# Designing a nanobody against a bacterial nucleotidyltransferase domain

The target is a bacterial protein containing a polymerase beta nucleotidyltransferase domain. The site spans helices, strands and loops, mixing hydrophobic and charged side chains.

Target sequence: MDIGLSLKQLNRIIEALEQFENIKKAIVFGSRAKGNHKNGSDIDIAVIAEELDFRKICQIGSRLDDLDLPYKVDIVDYNAISNKELKEHIDRVGISLFTRIDTKI

Starting nanobody: QVQLQESGGGLVQAGGSLRLSCAASGQTDLIQSMGWFRQAPGKEREFVALISWSTGKTYYADSVQGRFTISRDNAETTVYLQMNSLKPEDTAVYYCAAVGILRPYNSDSNFYWGQGTQVTVSS

Numbering is sequential along each chain, not an antibody scheme. All structures and binding effects here come from computation, not experiment. Each step modifies the current lead, initially the starting nanobody. Substitutions always refer to the binder.

## Step 1: D29A, S54I, R103K, Y105K

Q: How do these substitutions across all three CDRs fare?

A: Predicted affinity falls sharply, and no reliable pose emerges. Binder Y105 originally packs against target K25, I27, I48 and G94. Lysine may suit that partly hydrophobic, partly positive patch poorly.

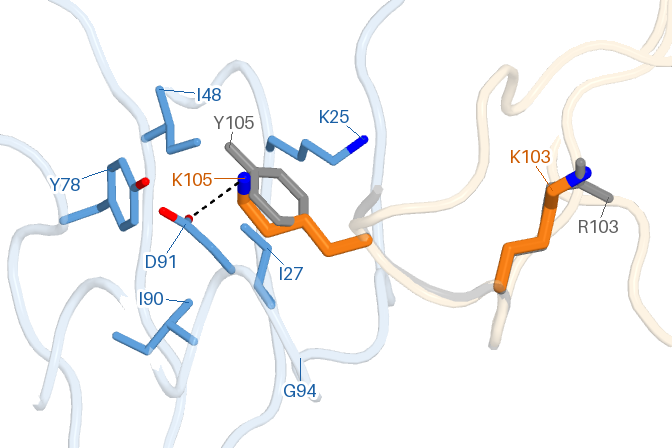
Y105K and R103K near target K25, I27 and G94, with old side chains gray, new ones orange and target residues blue. Throughout, dashed lines are the polar contacts of just the one model drawn; the text goes by what most predictions agree on, which may be fewer bonds.

## Step 2: L102I, P104V, Y105R, F111G

Q: What happens when four CDR3 positions change together?

A: The variant is predicted to bind far worse, with uncertain placement. In the lead, binder L102 nestles against target I3, L10 and I95, while binder P104 meets target M1. Reshaping both could disturb this hydrophobic fit.

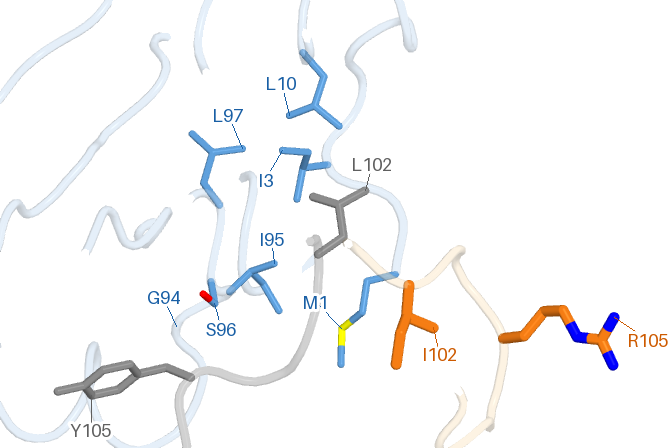
L102I and Y105R near target I3, L10 and I95.

## Step 3: Y59Q, I101L, L102I, N106K

Q: What does swapping leucine and isoleucine do alongside two polar replacements?

A: The set is predicted to diminish binding greatly, leaving no dependable pose. Binder I101 normally contacts target L10 and I14. The swaps preserve hydrophobicity but move side-chain branches, which may matter in tight packing.

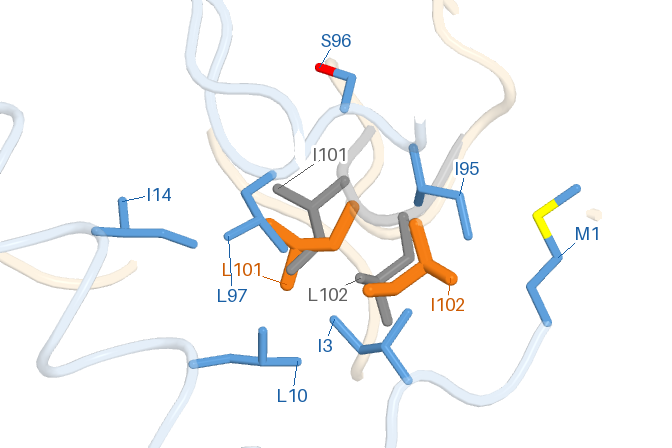
L102I and I101L near target L10, I14 and I95.

## Step 4: S52G, I101L, Y105H, N106D

Q: How does this CDR2 and CDR3 combination perform?

A: It is expected to reduce affinity severely, and its geometry is unresolved. Binder S52 hydrogen-bonds to target E18, and binder N106 to the backbone of target D91. Glycine lacks the hydroxyl, and aspartate lacks the amide donor.

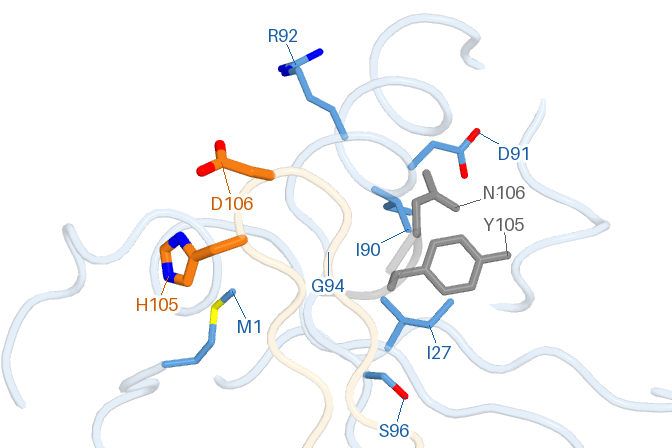
Y105H and N106D near target I27, D91 and G94.

## Step 5: S54G, Y59R, I101V, Y105K

Q: What follows from two smaller residues and two positive charges?

A: Predicted affinity drops steeply, without a trustworthy complex. Binder Y59 had hydrogen-bonded to target E18 and touched target T103. Arginine could pair with glutamate in principle, but any benefit is invisible in this combination.

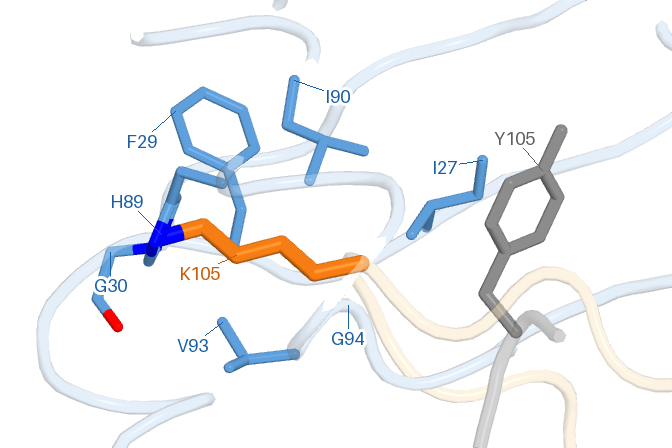
Y105K near target I27, I90 and G94.

## Step 6: Q32V, Y59L, Y105K, F111L

Q: What is the effect of replacing a glutamine and three aromatics?

A: This is predicted to be very harmful, and the binder cannot be placed reliably. Binder Q32 rests on target F98 and hydrogen-bonds to the target T99 backbone. Valine cannot make that side-chain bond, nor can leucine replace binder Y59's.

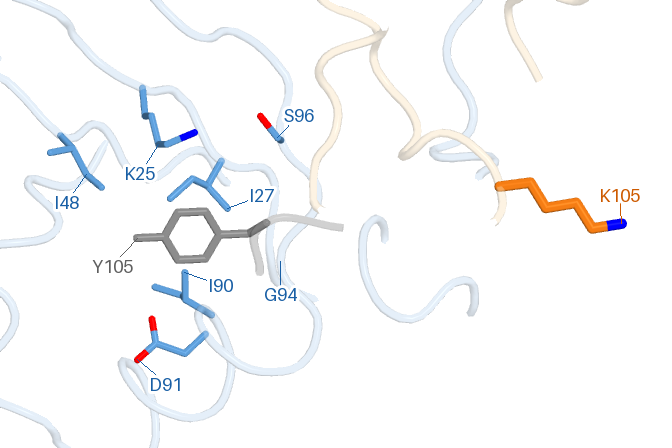
Y105K near target K25, I27 and I48.

## Step 7: Q32N, S52Y, R103Q, Y105F

Q: How do three modest changes fare with a bulkier position 52?

A: The design is predicted to bind much worse, with no convincing pose. Asparagine's shorter reach might break binder Q32's bond to target T99, but the contacts cannot identify a cause.

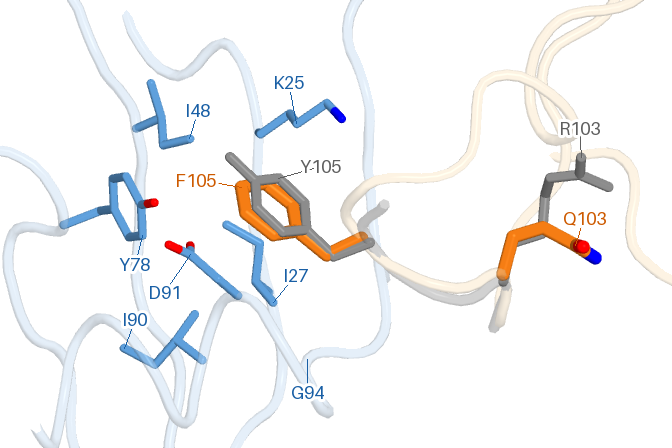
Y105F and R103Q near target K25, I27 and I48.

## Step 8: V99T, P104V, Y105G, F111K

Q: What comes of this reworking of CDR3?

A: Predicted affinity plunges, and the pose is undetermined. Binder V99 and F111 both lean on target I101. Threonine and lysine would bring polarity to that hydrophobic contact, while losing proline and adding glycine could loosen the loop.

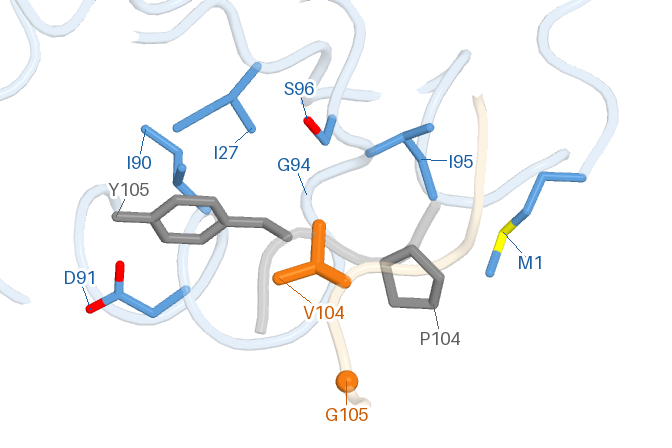
Y105G and P104V near target M1, I27 and G94.

## Step 9: Q32L, S54R, L102T, N110S

Q: How does this redistribution of polar residues turn out?

A: It is expected to reduce affinity greatly, yielding no credible arrangement. Threonine offers less hydrophobic surface than binder L102, and serine may not reach target K25 as binder N110 does.

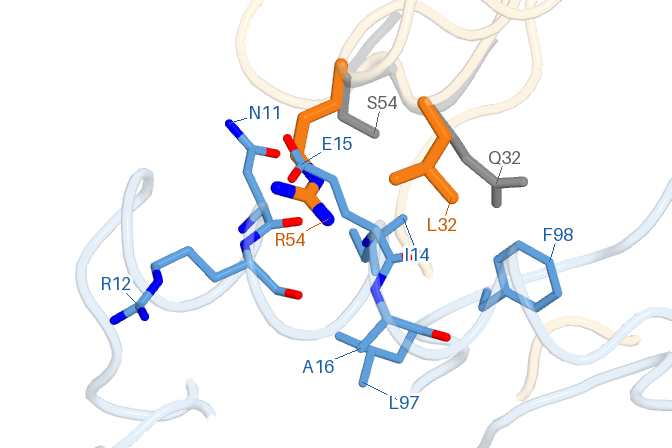
S54R and Q32L near target E15 and F98.

## Step 10: Q32N, S54A, T55S, R103D

Q: What happens when all four side chains shrink?

A: Binding is predicted to be far weaker, and the placement doubtful. In the lead, binder S54 and T55 contact target E15, with T55 also bonding to target E18. Serine keeps a hydroxyl, so the cause may lie elsewhere.

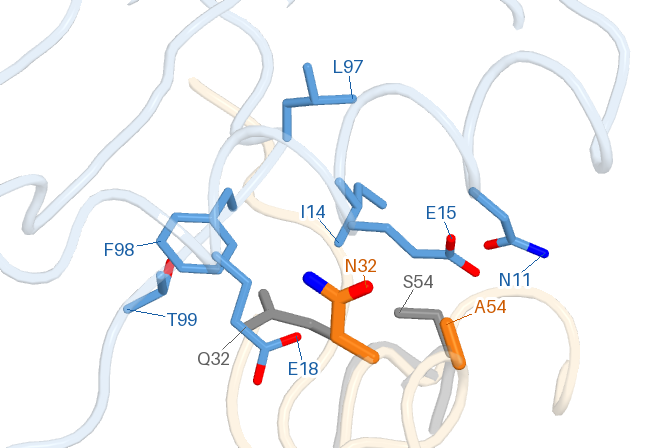
Q32N and S54A near target E15, F98 and T99.

## Step 11: L50F, Y59L, R103E, F111A

Q: What does shifting bulk and reversing a charge do?

A: The combination is predicted to be highly harmful, with no settled pose. Binder L50 and F111 both meet target I101. Enlarging one and truncating the other may spoil their fit.

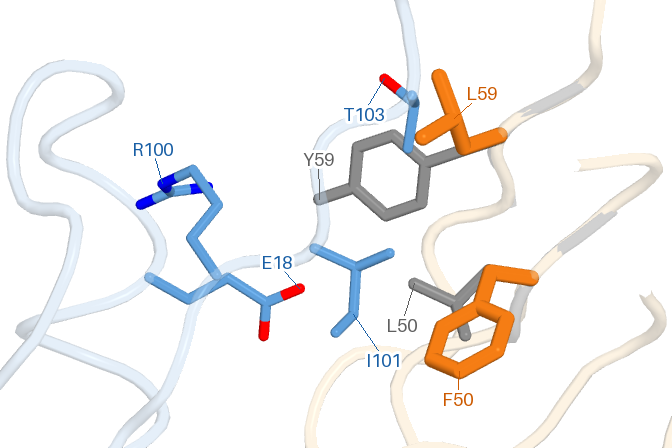
Y59L and L50F near target E18 and I101.

## Step 12: D29N, L50I, S54A, Y105M

Q: How do these uncharged replacements compare with the lead?

A: Predicted affinity falls. Binder M105 retains the backbone bond to target G94 and trades target K25 and I48 for Y78 and I90. Binder A54 only grazes target E15, while N29 gains packing against target L7 and I50 keeps target I101. These mixed changes leave the decline unexplained.

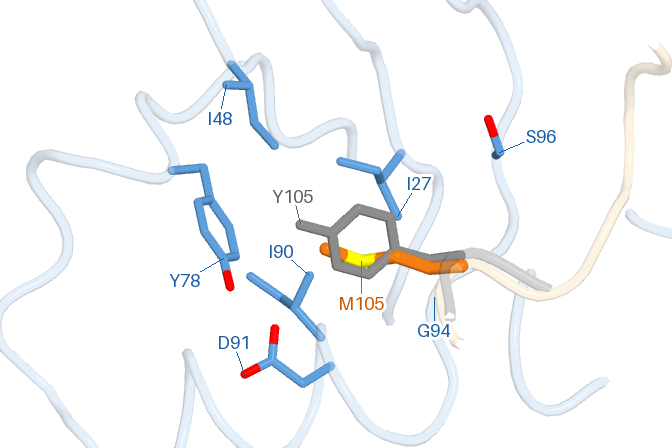
Y105M near target I27, Y78 and I90.

## Step 13: L50Y, V99I, L102N, R103P

Q: What results from these changes, including a new CDR3 proline?

A: They are predicted to diminish binding drastically, with no reliable structure. Binder L102 and R103 both form backbone hydrogen bonds with target S96. Proline lacks a backbone NH and may disrupt that pairing, while asparagine puts polarity against hydrophobic residues.

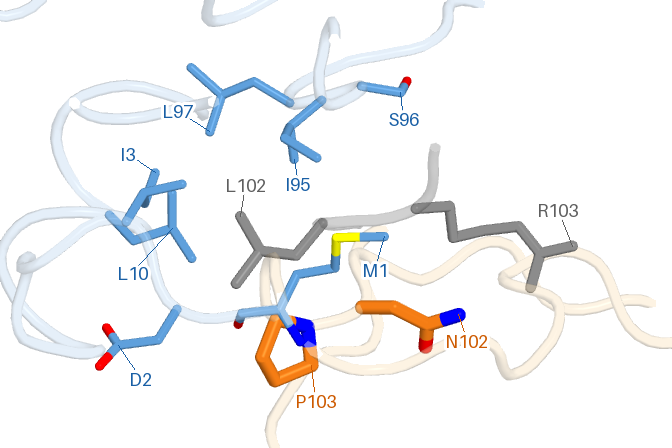
L102N and R103P near target L10, I95 and S96.

## Step 14: T55S, R103T, Y105V, N110D

Q: How do three smaller residues and an aspartate fare?

A: Together they are predicted to boost binding, and this becomes the current lead. Binder D110 turns a hydrogen bond with target K25 into a salt bridge and also bonds to target T99. Binder V105 gives up target K25 and I48 but adds I95 and S96.

Binder S55 keeps its contacts, and binder T103 and V105 preserve the backbone bonds to target S96 and G94. Threonine and valine favor extended backbones, which may help, though no substitution is isolated.

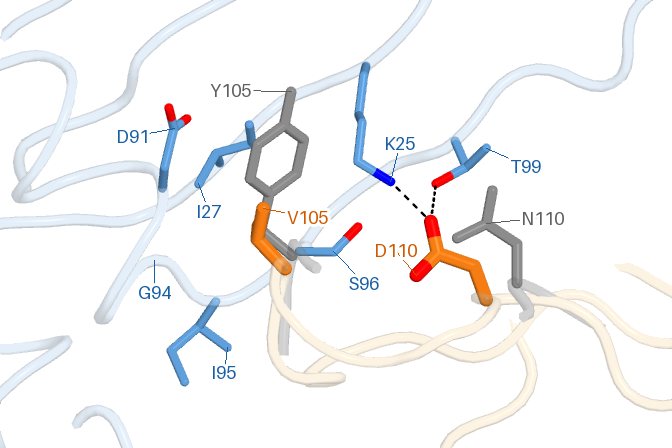
Y105V and N110D near target K25, I27, S96 and T99.

## Step 15: L50Q, S55T, Y59R, L102H

Q: What happens when two leucines turn polar, threonine returns and arginine enters?

A: Predicted affinity collapses, and the pose becomes uncertain. Binder L50 had covered target I101, and binder L102 target I3, L10 and I95. Burying polar groups there is probably costly.

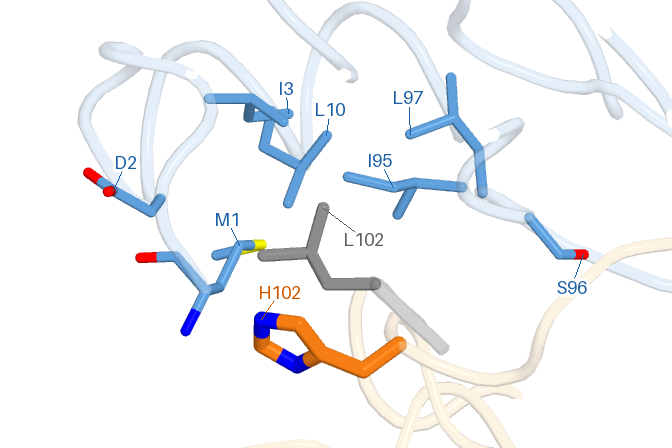
L102H near target I3, L10 and I95.

## Step 16: S52Y, N106A, D108G, S109N

Q: How does a CDR2 tyrosine perform with three CDR3 changes?

A: The set is expected to enhance affinity and becomes the current lead. Binder Y52 replaces serine's bond to target E18 with packing against target E18 and F98 and a bond to target R100. Binder S54 gains a bond to target E15.

These gains may outweigh the bonds lost from binder Y59 to target E18 and from binder 106 to the target R92 backbone. Binder positions 108 and 109 make no persistent contact. S52Y also appeared in step 7, so its company matters.

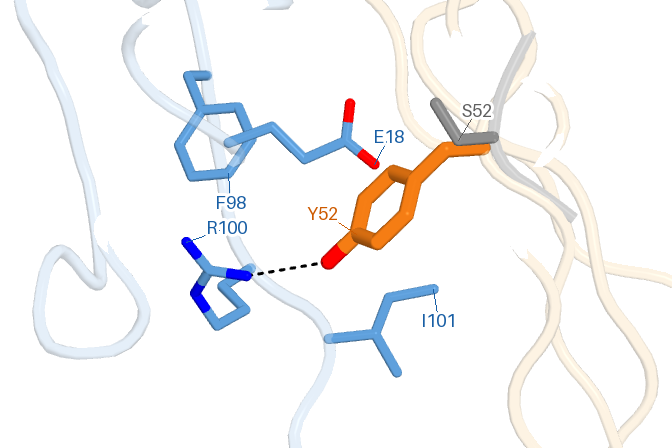
S52Y near target E18, F98 and R100.

## Step 17: W53Y, S54A, V99I, G100L

Q: What do these neighboring pairs in CDR2 and CDR3 do?

A: The variant is predicted to bind better and takes over as the current lead. Binder I99 reaches target T99 as well as I101. Binder A54 still touches target E15 but loses its hydrogen bond, and binder Y52 loses its bond to target R100. Binder positions 53 and 100 have no lasting target contact, so the contacts explain the gain only partly.

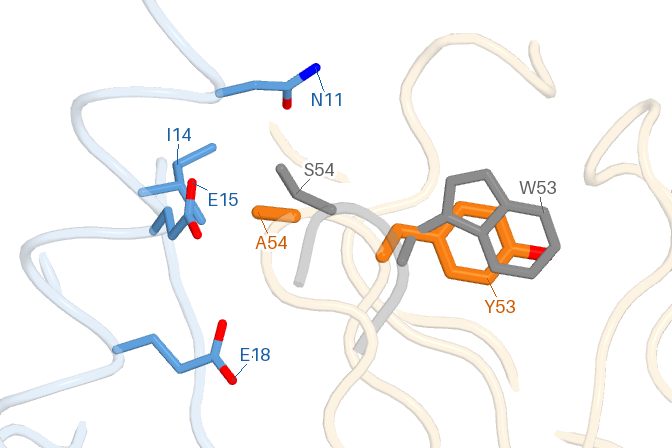
S54A and W53Y near target I14, E15 and E18.

## Step 18: L30I, S33K, Y52H, S55D

Q: How do these CDR1 and CDR2 substitutions, including opposite charges, fare?

A: Predicted affinity falls sharply, although binder K33 forms a salt bridge with target E18 and H52 hydrogen-bonds to it. Binder 52 loses target F98, and binder 29 and 30 lose target L7. Binder D55 gives up serine's bond to target E18 and sits against target E15, where like charges probably repel.

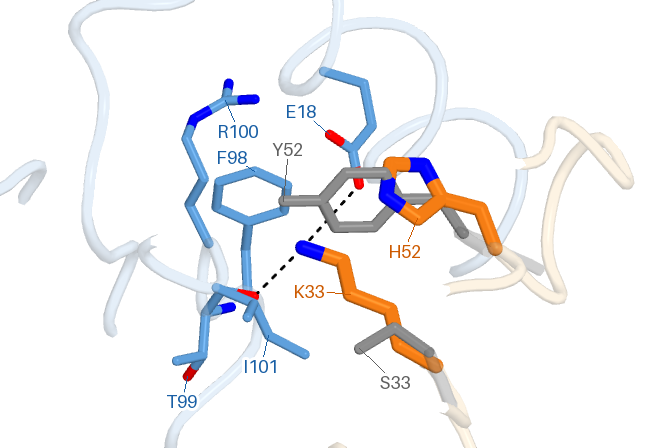
Y52H and S33K near target E18, F98 and T99.

## What this target wants

The best design comes from step 17 and carries the substitutions of steps 14, 16 and 17. It is predicted to bind far better than the start, with a confidently modelled interface.

Final nanobody: QVQLQESGGGLVQAGGSLRLSCAASGQTDLIQSMGWFRQAPGKEREFVALIYYASGKTYYADSVQGRFTISRDNAETTVYLQMNSLKPEDTAVYYCAAILILTPVASGNDFYWGQGTQVTVSS

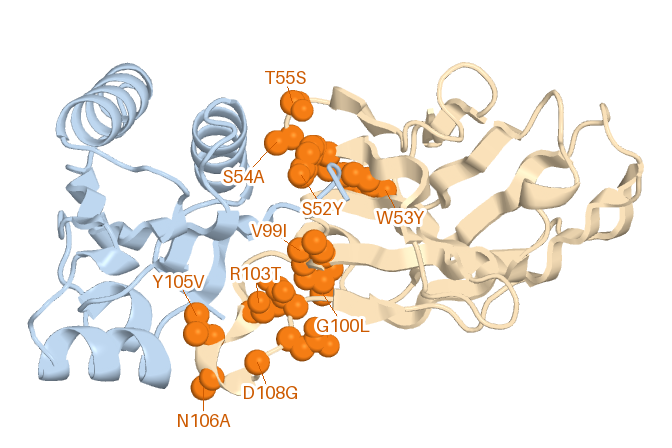
The final complex, with the target pale blue, the binder pale orange and side chains differing from the start as orange spheres.

The predictions favor a CDR3 whose backbone at 102, 103 and 105 pairs with target S96 and G94. Binder I101, L102 and P104 supply hydrophobic packing against target I14, L97, I3, L10, I95 and M1. Compact threonine and valine suit binder 103 and 105, and aspartate at 110 complements target K25.

The favored design also surrounds target I101 with hydrophobic binder residues F37, L50, I99 and F111. Binder Q32 and Y52 cover target F98, while small, neutral A54 and S55 face target E15 and E18.

The predictions discourage replacing binder Q32, L50, Y59, I101, L102, P104 or F111, and adding positive charge at 105, proline at 103 or an acid at 55. Because every step changed several residues, these preferences remain inferences from combinations.